# Mutations in a nanobody against a two-component response regulator

The nanobody studied here covered a patch made up of one face of a helix, a nearby β-strand and several surrounding loops. Its target was a two-component system response regulator from Actinomycetes, possibly represented by a single domain. All structures and binding changes described below came from calculation, and none was observed in an experiment.

Target sequence: MDDSRHEVRRAGRTVELSPTEYRLLNYLLSHQGHVLSRAQILEAVWQYDFGGDTVVVERFISNLRRKIDQGHAPLLHTVRGVGYTLREQAHK

Starting nanobody sequence: QVQLQESGGGLVQAGGSLRLSCAASGRTDGIYAMGWFRQAPGTEREFVAAIYVSVGIEYYADSVKGRFTISIDKAKNTVYLQMNSLKPEDTAVYYCAANELSPSLKYTTYWGQGTQVTVSS

Modelled complex:
């Protein structure tokens, strides 16, 4: 994918994302099914800076989850103590 | 490893429609996204649309949004690009691409041979 922002859709509906939410979704999708730590996400999406804080990751994960999962089967999952993953939810 | 076969290209008048298909074969288990790029003579290859296979999230370039729709038949490992309201500037060779992520986190992109789409005025 290039750096240009593209239209994102789920289930026939456009998903409106901020630039940072867009980069976060792209990173999660590129590692679909893999659990990514807060530190990995911070580095990939925000790049290192001297004031970086992993708490910002939680805020953006919450925002992204609200935008892509609400009203649909969950795709963005928290793995307690480890990190986050984007995947299709398995049936019981 | 993975082979991609495009079909559905051709000549069409402006305002018309075409549907491209791309069938993936071989070892497809690691394919997490499939999509389309295009290249006109004298230009760089540009992104058109993509779909993330299992999660169903779709991406579209600004130039095609509202006109093109990507879809997938998972049972056939086939992605489709429905192109409506075609314009002469959509004339290009359209390439199917598939993205693989290996268990060792190695990324590989596979490309088809391309199919010509020509939109006459």
């Amino acid at each position: 994918m290039d750096d240009s922002r593209h239209e994102v859709r789920r289930a026939g509906r456009t998903v409106e994302l901020s630039p940072t939410e867009y980069r976060l979704l792209n990173y999660l999708l590129s590692h679909q099914g893999h659990v990514l730590s807060r530190a990995q996400i911070l580095e990939a999406v925000w790049q290192y800076d001297f004031g970086g804080d992993t708490v910002v990751v939680e805020r953006f994960i919450s925002n992204l989850r609200r935008k892509i999962d609400q009203g649909h089967a969950p795709l963005l999952h928290t793995v307690r103590g480890v990190g986050y993953t984007l995947r299709e939810q398995a049936h019981k | 490893q993975v082979q991609l076969q495009e079909s559905g290209g051709g000549l069409v008048q402006a305002g018309g429609s075409l549907r491209l298909s791309c069938a993936a074969s071989g070892r497809t288990d690691g394919i997490y996204a499939m999509g389309w790029f295009r290249q006109a003579p004298g230009t760089e290859r540009e992104f058109v649309a993509a779909i993330y296979v299992s999660v169903g999230i779709e991406y579209y370039a600004d130039s095609v949004k509202g006109r093109f729709t990507i879809s997938i038949d998972k049972a056939k490992n086939t992605v489709y690009l429905q192109m409506n309201s075609l314009k002469p500037e959509d004339t290009a060779v359209y390439y199917c691409a598939a993205n693989e992520l290996s268990p060792s986190l190695k990324y590989t992109t596979y490309w088809g041979q391309g199919t010509q789409v020509t939109v006459s005025s």

Residues are numbered sequentially along each chain, without an antibody numbering scheme. On the target, the helix presented Y22, L25, N26, L29 and S30, the strand ran from E7 to R9, and the loops supplied H6, Q32, L75, R87 and E88, among others. The binder's CDR2 lay across this patch, with CDR3 near target S30. Every mutation was made in the binder, and each variant was compared with the working design, the best one up to that point.

## V55Y

V55Y put a tyrosine in place of the CDR2 valine that rested against target Q32, L75 and R87. The mutation was predicted to compromise affinity for the target severely, and it was discarded. The variant could not be placed on the target with confidence, so its contacts were unknown. A space that suited a compact valine may have been too small for a phenol ring.

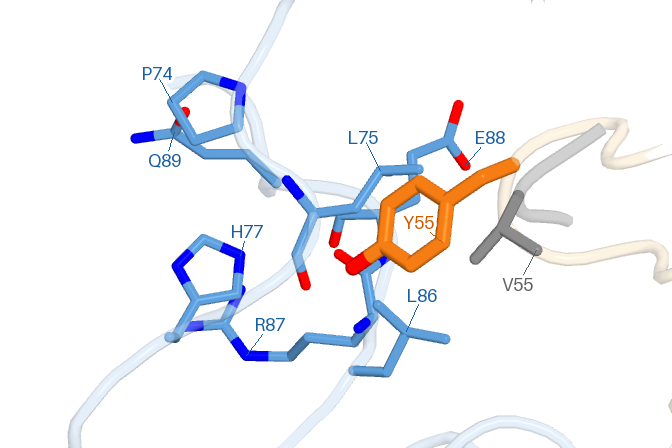
V55Y, laid onto the earlier design's pose, near target L75, R87 and E88, with the old side chain in gray, the new one in orange and target residues in blue. These views use one predicted model apiece and draw its polar contacts as dashes; some don't hold up in repeat predictions, and the text doesn't count them.

## L101F

L101 of CDR3, here changed to phenylalanine, only grazed target S30, H31 and H34. Introduced into this binder, L101F was a large setback for predicted binding and was not kept. No reliable binding geometry emerged. The leucine's faint contacts did not explain so large an effect, although a rigid ring could have disturbed the shape of the loop.

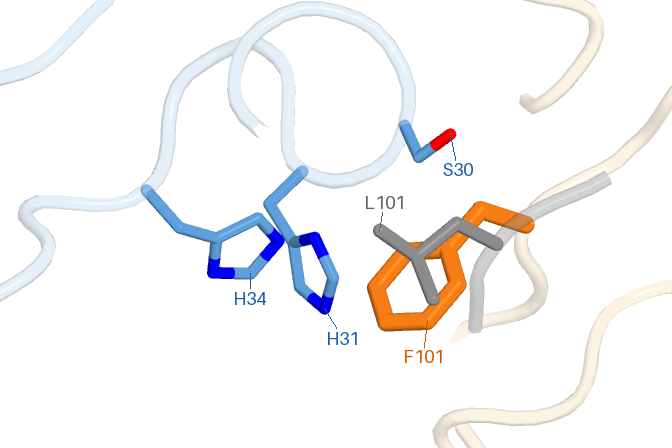
L101F with target S30, H31 and H34.

## Y59K

Y59K replaced a CDR2 tyrosine that lay against target H6, V8, Y22, N26 and L29 and formed a hydrogen bond with N26. For this binder, the mutation was computed to hinder binding greatly, so the tyrosine stayed. The variant had no dependable bound arrangement. Lysine probably could not stand in for a flat ring between the target's strand and helix, and its charge would be costly to bury beside V8 and L29.

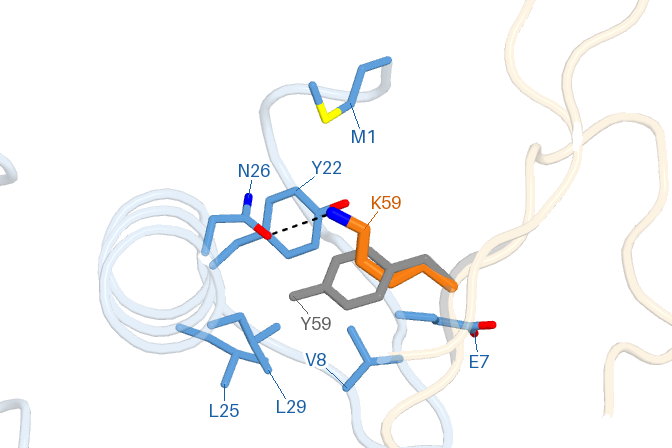
Y59K with target V8, Y22, N26, L29 and their neighbors.

## Y52H

Y52 of CDR2, which leaned on target L29, was exchanged for histidine. The Y52H mutation boosted predicted affinity, and the variant became the working design. Histidine kept the contact with L29, and binder S54 gained one with target E88. A smaller ring may have let the loop settle more comfortably, although the contacts changed too little to establish this.

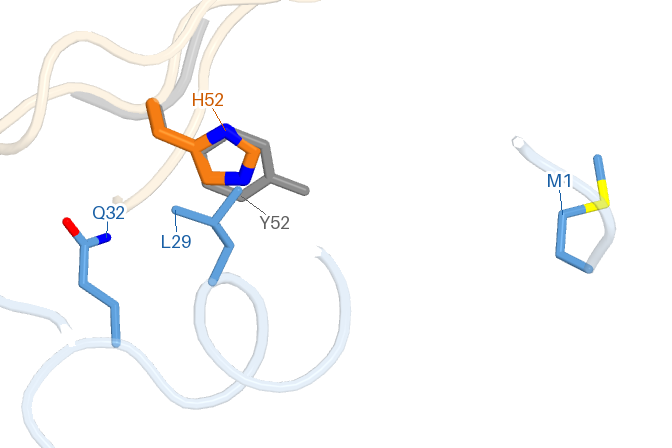
Y52H with target M1, L29 and Q32.

## S54H

S54H enlarged a CDR2 serine that formed a hydrogen bond with target Q32 and touched target E88. It was a setback for modelled binding and was dropped. The histidine merely brushed both residues, and the hydrogen bond was gone. Although histidine is also polar, its nitrogens lie farther from the backbone than a serine hydroxyl and presumably could not meet Q32 in the same way.

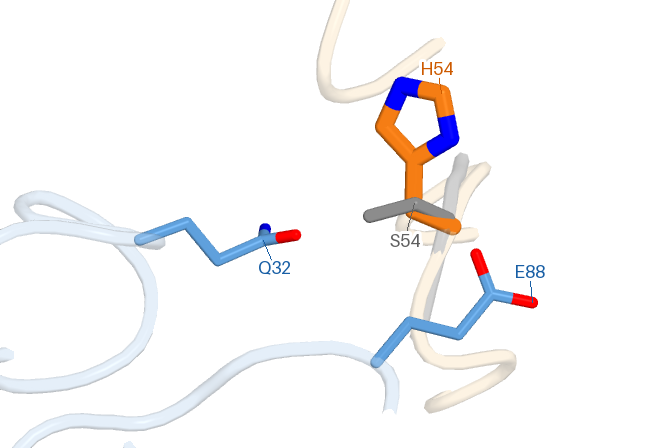
S54H with target Q32 and E88.

## H52F

H52F substituted phenylalanine for the histidine lying against target L29. For this binder, the change was predicted to be roughly binding-neutral, and histidine was retained. Phenylalanine also reached L29, while binder Y59 gained a contact with target L25 and binder S54 lost its contact with target E88. At this stage, position 52 apparently did not need the histidine nitrogens, and the absence of the tyrosine hydroxyl may have mattered more.

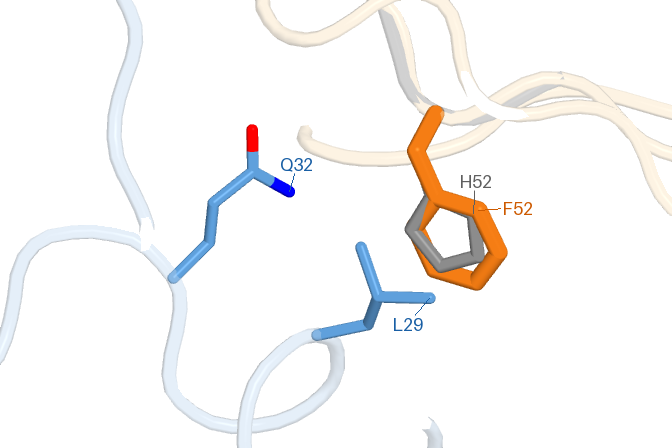
H52F with target L29 and Q32.

## S54V

S54V placed valine at the serine that bonded to target Q32 and bordered target E88. The mutation sharply compromised predicted affinity and was rejected. The calculation did not settle on a convincing complex. Valine is only a little larger than serine, but it has no hydroxyl, and it would likely have set a nonpolar group against two polar side chains.

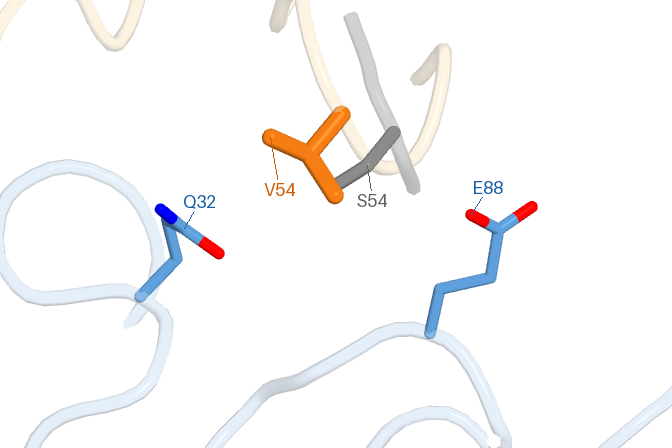
S54V with target Q32 and E88.

## S54I

S54I exchanged the same serine, the partner of target Q32 and E88, for isoleucine. This was a major setback for computed binding, and serine remained. Again the binder's position on the target was unresolved. Both valine and isoleucine branch close to the backbone, which may have strained the loop as well as removing the hydrogen bond. That could explain why they fared worse than histidine.

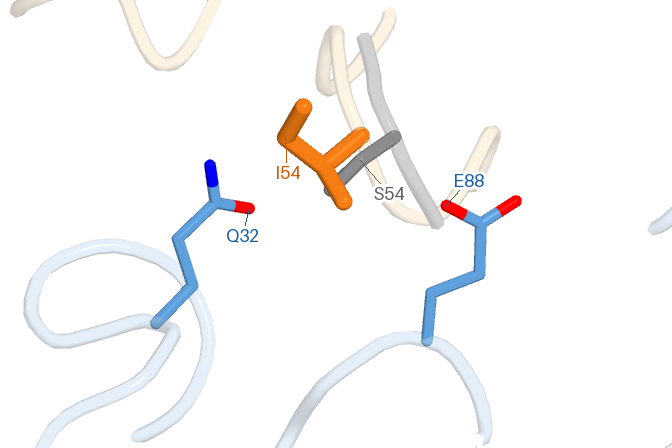
S54I with target Q32 and E88.

## Y107W

Y107 of CDR3 rested on target S30 and formed a hydrogen bond with its backbone, and Y107W replaced it with tryptophan. The mutation was expected to hinder binding severely and was not carried forward. No trustworthy model of the complex resulted. The broader indole may have fitted poorly here, or held its hydrogen-bond donor at an unsuitable angle.

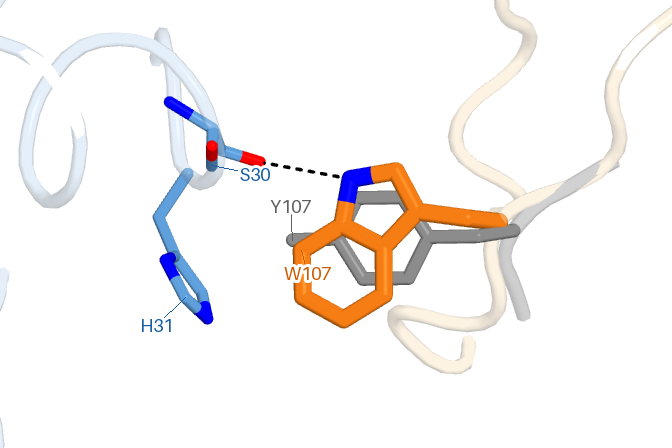
Y107W with target S30 and H31.

## Y107K

Y107K put lysine in place of the same tyrosine, which met both the surface and the backbone of target S30. The mutation largely spared predicted affinity, and the working design kept its tyrosine. Lysine reproduced both the contact and the backbone hydrogen bond. This suggested that an aromatic ring was dispensable here, provided that the side chain fitted and could deliver a donor to S30.

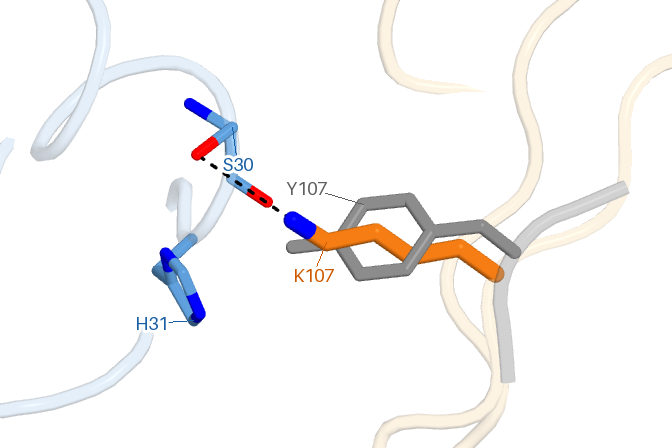
Y107K with target S30 and H31.

## Y59F

Y59F removed the hydroxyl from the tyrosine that touched target H6, V8, Y22, N26 and L29 and was hydrogen-bonded to N26. Introduced into this binder, it was an improvement for predicted binding, and it joined Y52H in the working design. Phenylalanine touched all the same residues and also target M1, but made no hydrogen bond to N26. Binder S54 lost its contact with target E88.

The ring therefore seemed to be the useful part of the tyrosine. A partly buried hydroxyl must give up its bonds to water, and the bond to N26 may not have repaid that cost.

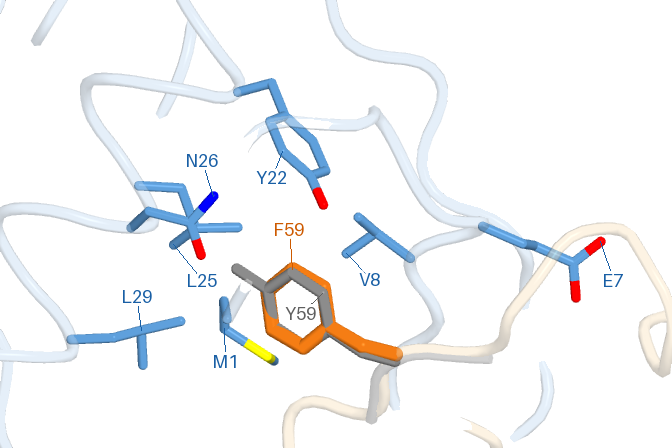
Y59F with target M1, V8, Y22, N26, L29 and nearby residues.

## F59W

F59W enlarged the ring that now sat among target M1, H6, V8, Y22, N26 and L29. In the model it hindered binding greatly, so phenylalanine was retained. Tryptophan formed a hydrogen bond with N26 but lost H6 and V8 on the strand side. Elsewhere, binder V55 lost target Q32 and R87, and binder I57 lost target L75.

New contacts did appear, from binder Y32 to target S30 and from binder H52 to target Q32 and the backbone of L29. The pattern suggested that the larger ring had shifted the binder, giving up a close CDR2 fit for less useful interactions.

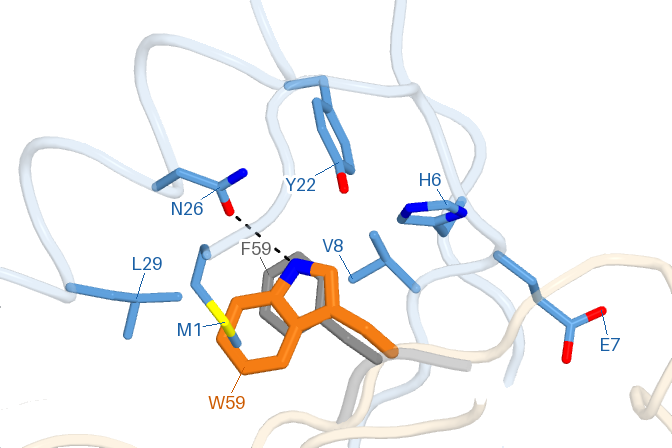
F59W with target H6, V8, Y22, N26, L29 and adjacent residues.

## F59R

F59R introduced arginine at the same phenylalanine, between target H6 and V8 on one side and target Y22 and L29 on the other. The mutation heavily compromised computed affinity and was discarded. Arginine made a hydrogen bond to target H6 but retained none of the ring's packing, and binder F47 lost its contact with target M1. As with lysine, a long charged side chain appeared ill suited to this largely nonpolar site.

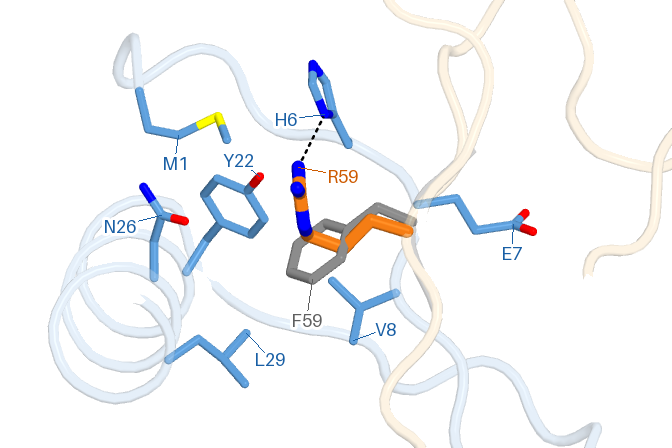
F59R with target H6, V8, Y22, L29 and surrounding residues.

## L101T

L101T shortened the CDR3 leucine, which at this point lay just within reach of target S30 and H34. The change was a setback for predicted binding and was not adopted. Threonine kept only a glancing contact with S30. Since a larger residue and a smaller, more polar one had both done worse, leucine may have helped to shape CDR3, a role that target contacts alone would not reveal.

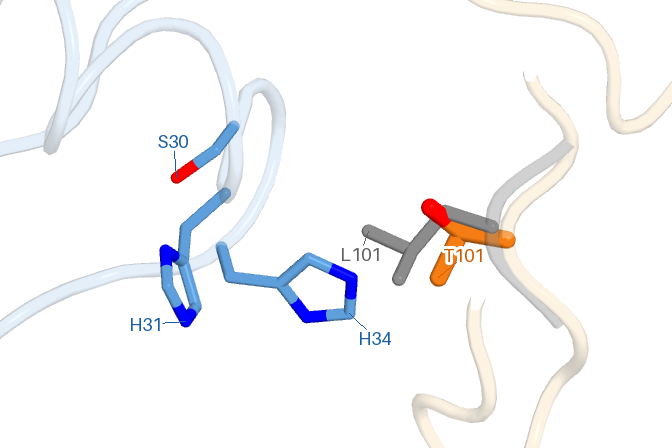
L101T with target S30, H31 and H34.

## I57F

I57 of CDR2, which nestled against target L25 and L75, was changed to phenylalanine. For this binder, I57F was predicted to hinder binding, and isoleucine stayed. The ring touched a wider area, comprising target R10, L25, L29, I68 and L75, while binder Y32 reached target S30 and binder Y107 reached target H31.

However, binder E58 no longer lay against target R9, and binder F47 lost target M1. Accommodating the ring may have loosened the fit along the strand, so broader contact did not mean better predicted binding.

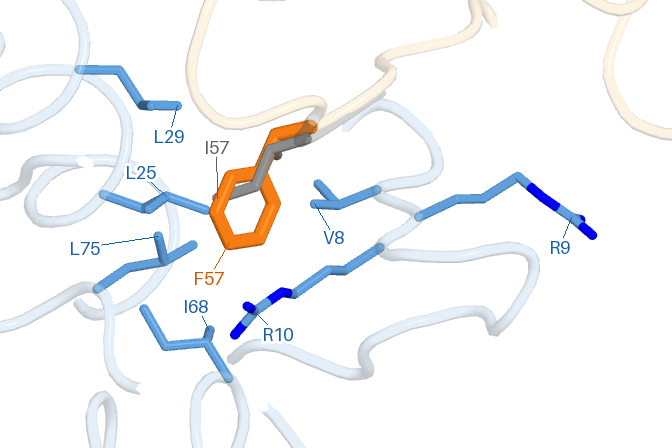
I57F with target R10, L25, L29, I68, L75 and neighboring residues.

## L105I

L105I swapped the CDR3 leucine that touched target H34 for its isomer. The mutation boosted modelled affinity and entered the working design alongside Y52H and Y59F. Isoleucine lay against target S30 instead of H34, and binder F47 lost its contact with target M1. Because size and hydrophobicity were nearly unchanged, the gain probably came from shape, with the earlier branch point perhaps seating CDR3 better against the helix.

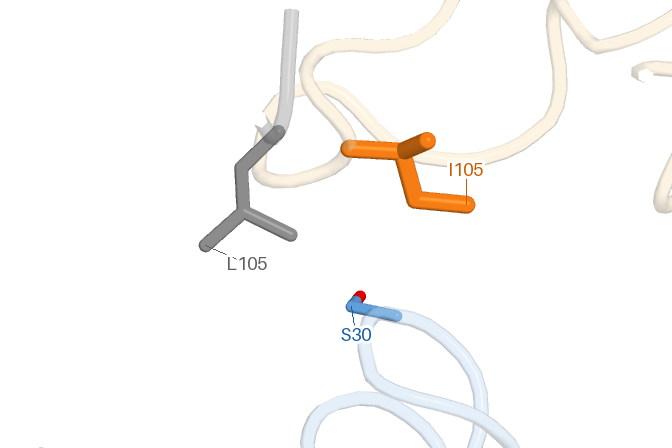
L105I with target S30, with the old binder laid onto the new pose.

## H52Y

H52Y restored the original tyrosine at a position where histidine now both touched target L29 and formed a hydrogen bond with target Q32. The reversion was a large setback for predicted binding, and histidine was kept. Tyrosine still met L29 but made no bond to Q32. The penalty exceeded the earlier gain from Y52H, possibly because the intervening mutations had brought histidine into position for that bond. Phenylalanine was not retested in this background.

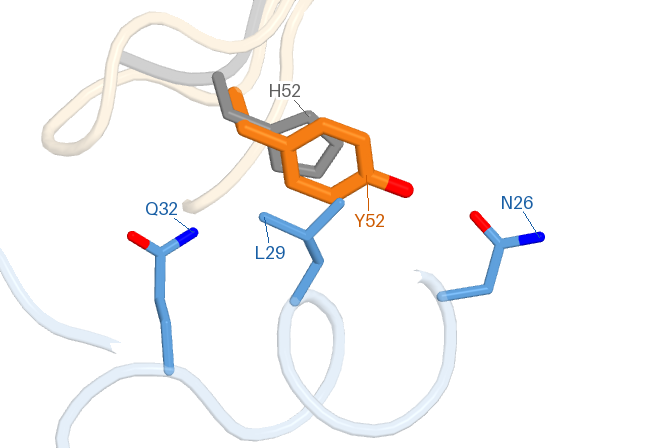
H52Y with target N26, L29 and Q32.

## E100M

E100M replaced a CDR3 glutamate that had no persistent contact with the target. The mutation was computed to hinder binding severely and was rejected. Methionine made no lasting contact either. Binder Y107 gained a contact and a hydrogen bond with target H31, while binder E58 ceased to rest against target R9. These shifts did not account for the size of the loss, which may have arisen indirectly through loop conformation or charge.

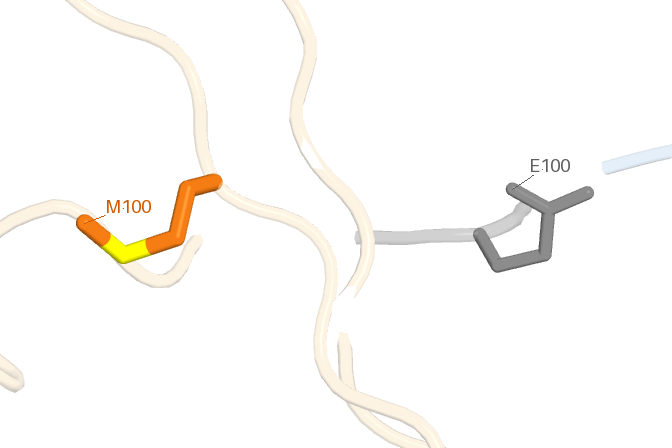
E100M, with the old binder laid onto the new pose and no target residue close enough to be drawn.

## The final design

The best design overall was Y52H+Y59F+L105I. Its predicted binding was far better than that of the starting nanobody, although the modelled interface was only moderately confident.

Final nanobody sequence: QVQLQESGGGLVQAGGSLRLSCAASGRTDGIYAMGWFRQAPGTEREFVAAIHVSVGIEFYADSVKGRFTISIDKAKNTVYLQMNSLKPEDTAVYYCAANELSPSIKYTTYWGQGTQVTVSS

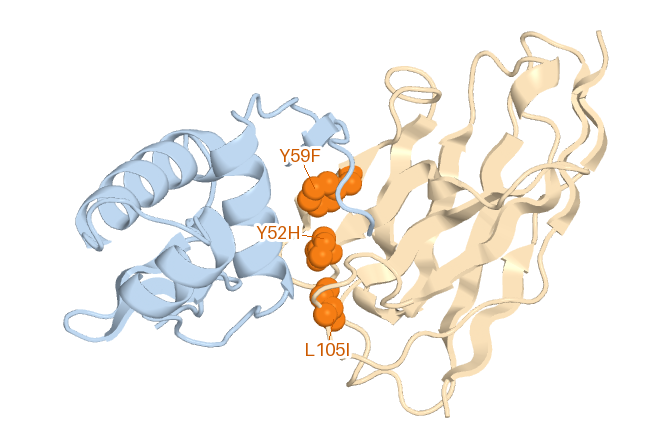
The whole final complex, with the target in pale blue, the binder in pale orange and the side chains that differ from the start as orange spheres.

## What the predictions favor against this target

In the final model, CDR2 carried most of the interface. Binder E58 and Y60 formed backbone-to-backbone hydrogen bonds with target R9 and E7, respectively. From the framework, F47 touched target H6, K65 touched target E7, and K74 formed a salt bridge with target E88. These residues were never mutated, so their individual contributions remained untested.

The predictions favored phenylalanine at binder position 59, against target H6, V8, Y22 and L29. They favored compact aliphatic side chains at 55 and 57, valine and isoleucine, beside target L75. Near target Q32 they favored modest polar residues: serine at 54, and at 52 a histidine that also covered target L29.

CDR3 gathered around target S30, with hydrogen bonds from binder S102 and S104 and a nonpolar contact from isoleucine at 105. Position 107 accepted tyrosine or lysine when tested, although it made no steady contact in the final model. Binder L101 and E100 were best left in place, despite touching the target little or not at all.

The predictions disfavored larger aromatic rings at binder positions 55, 57, 59, 101 and 107, tyrosine at 52, positive charge at 59, and bulkier or nonpolar replacements at 54. Across this surface, conservative adjustments of shape fared better than added bulk, even when that bulk brought new contacts.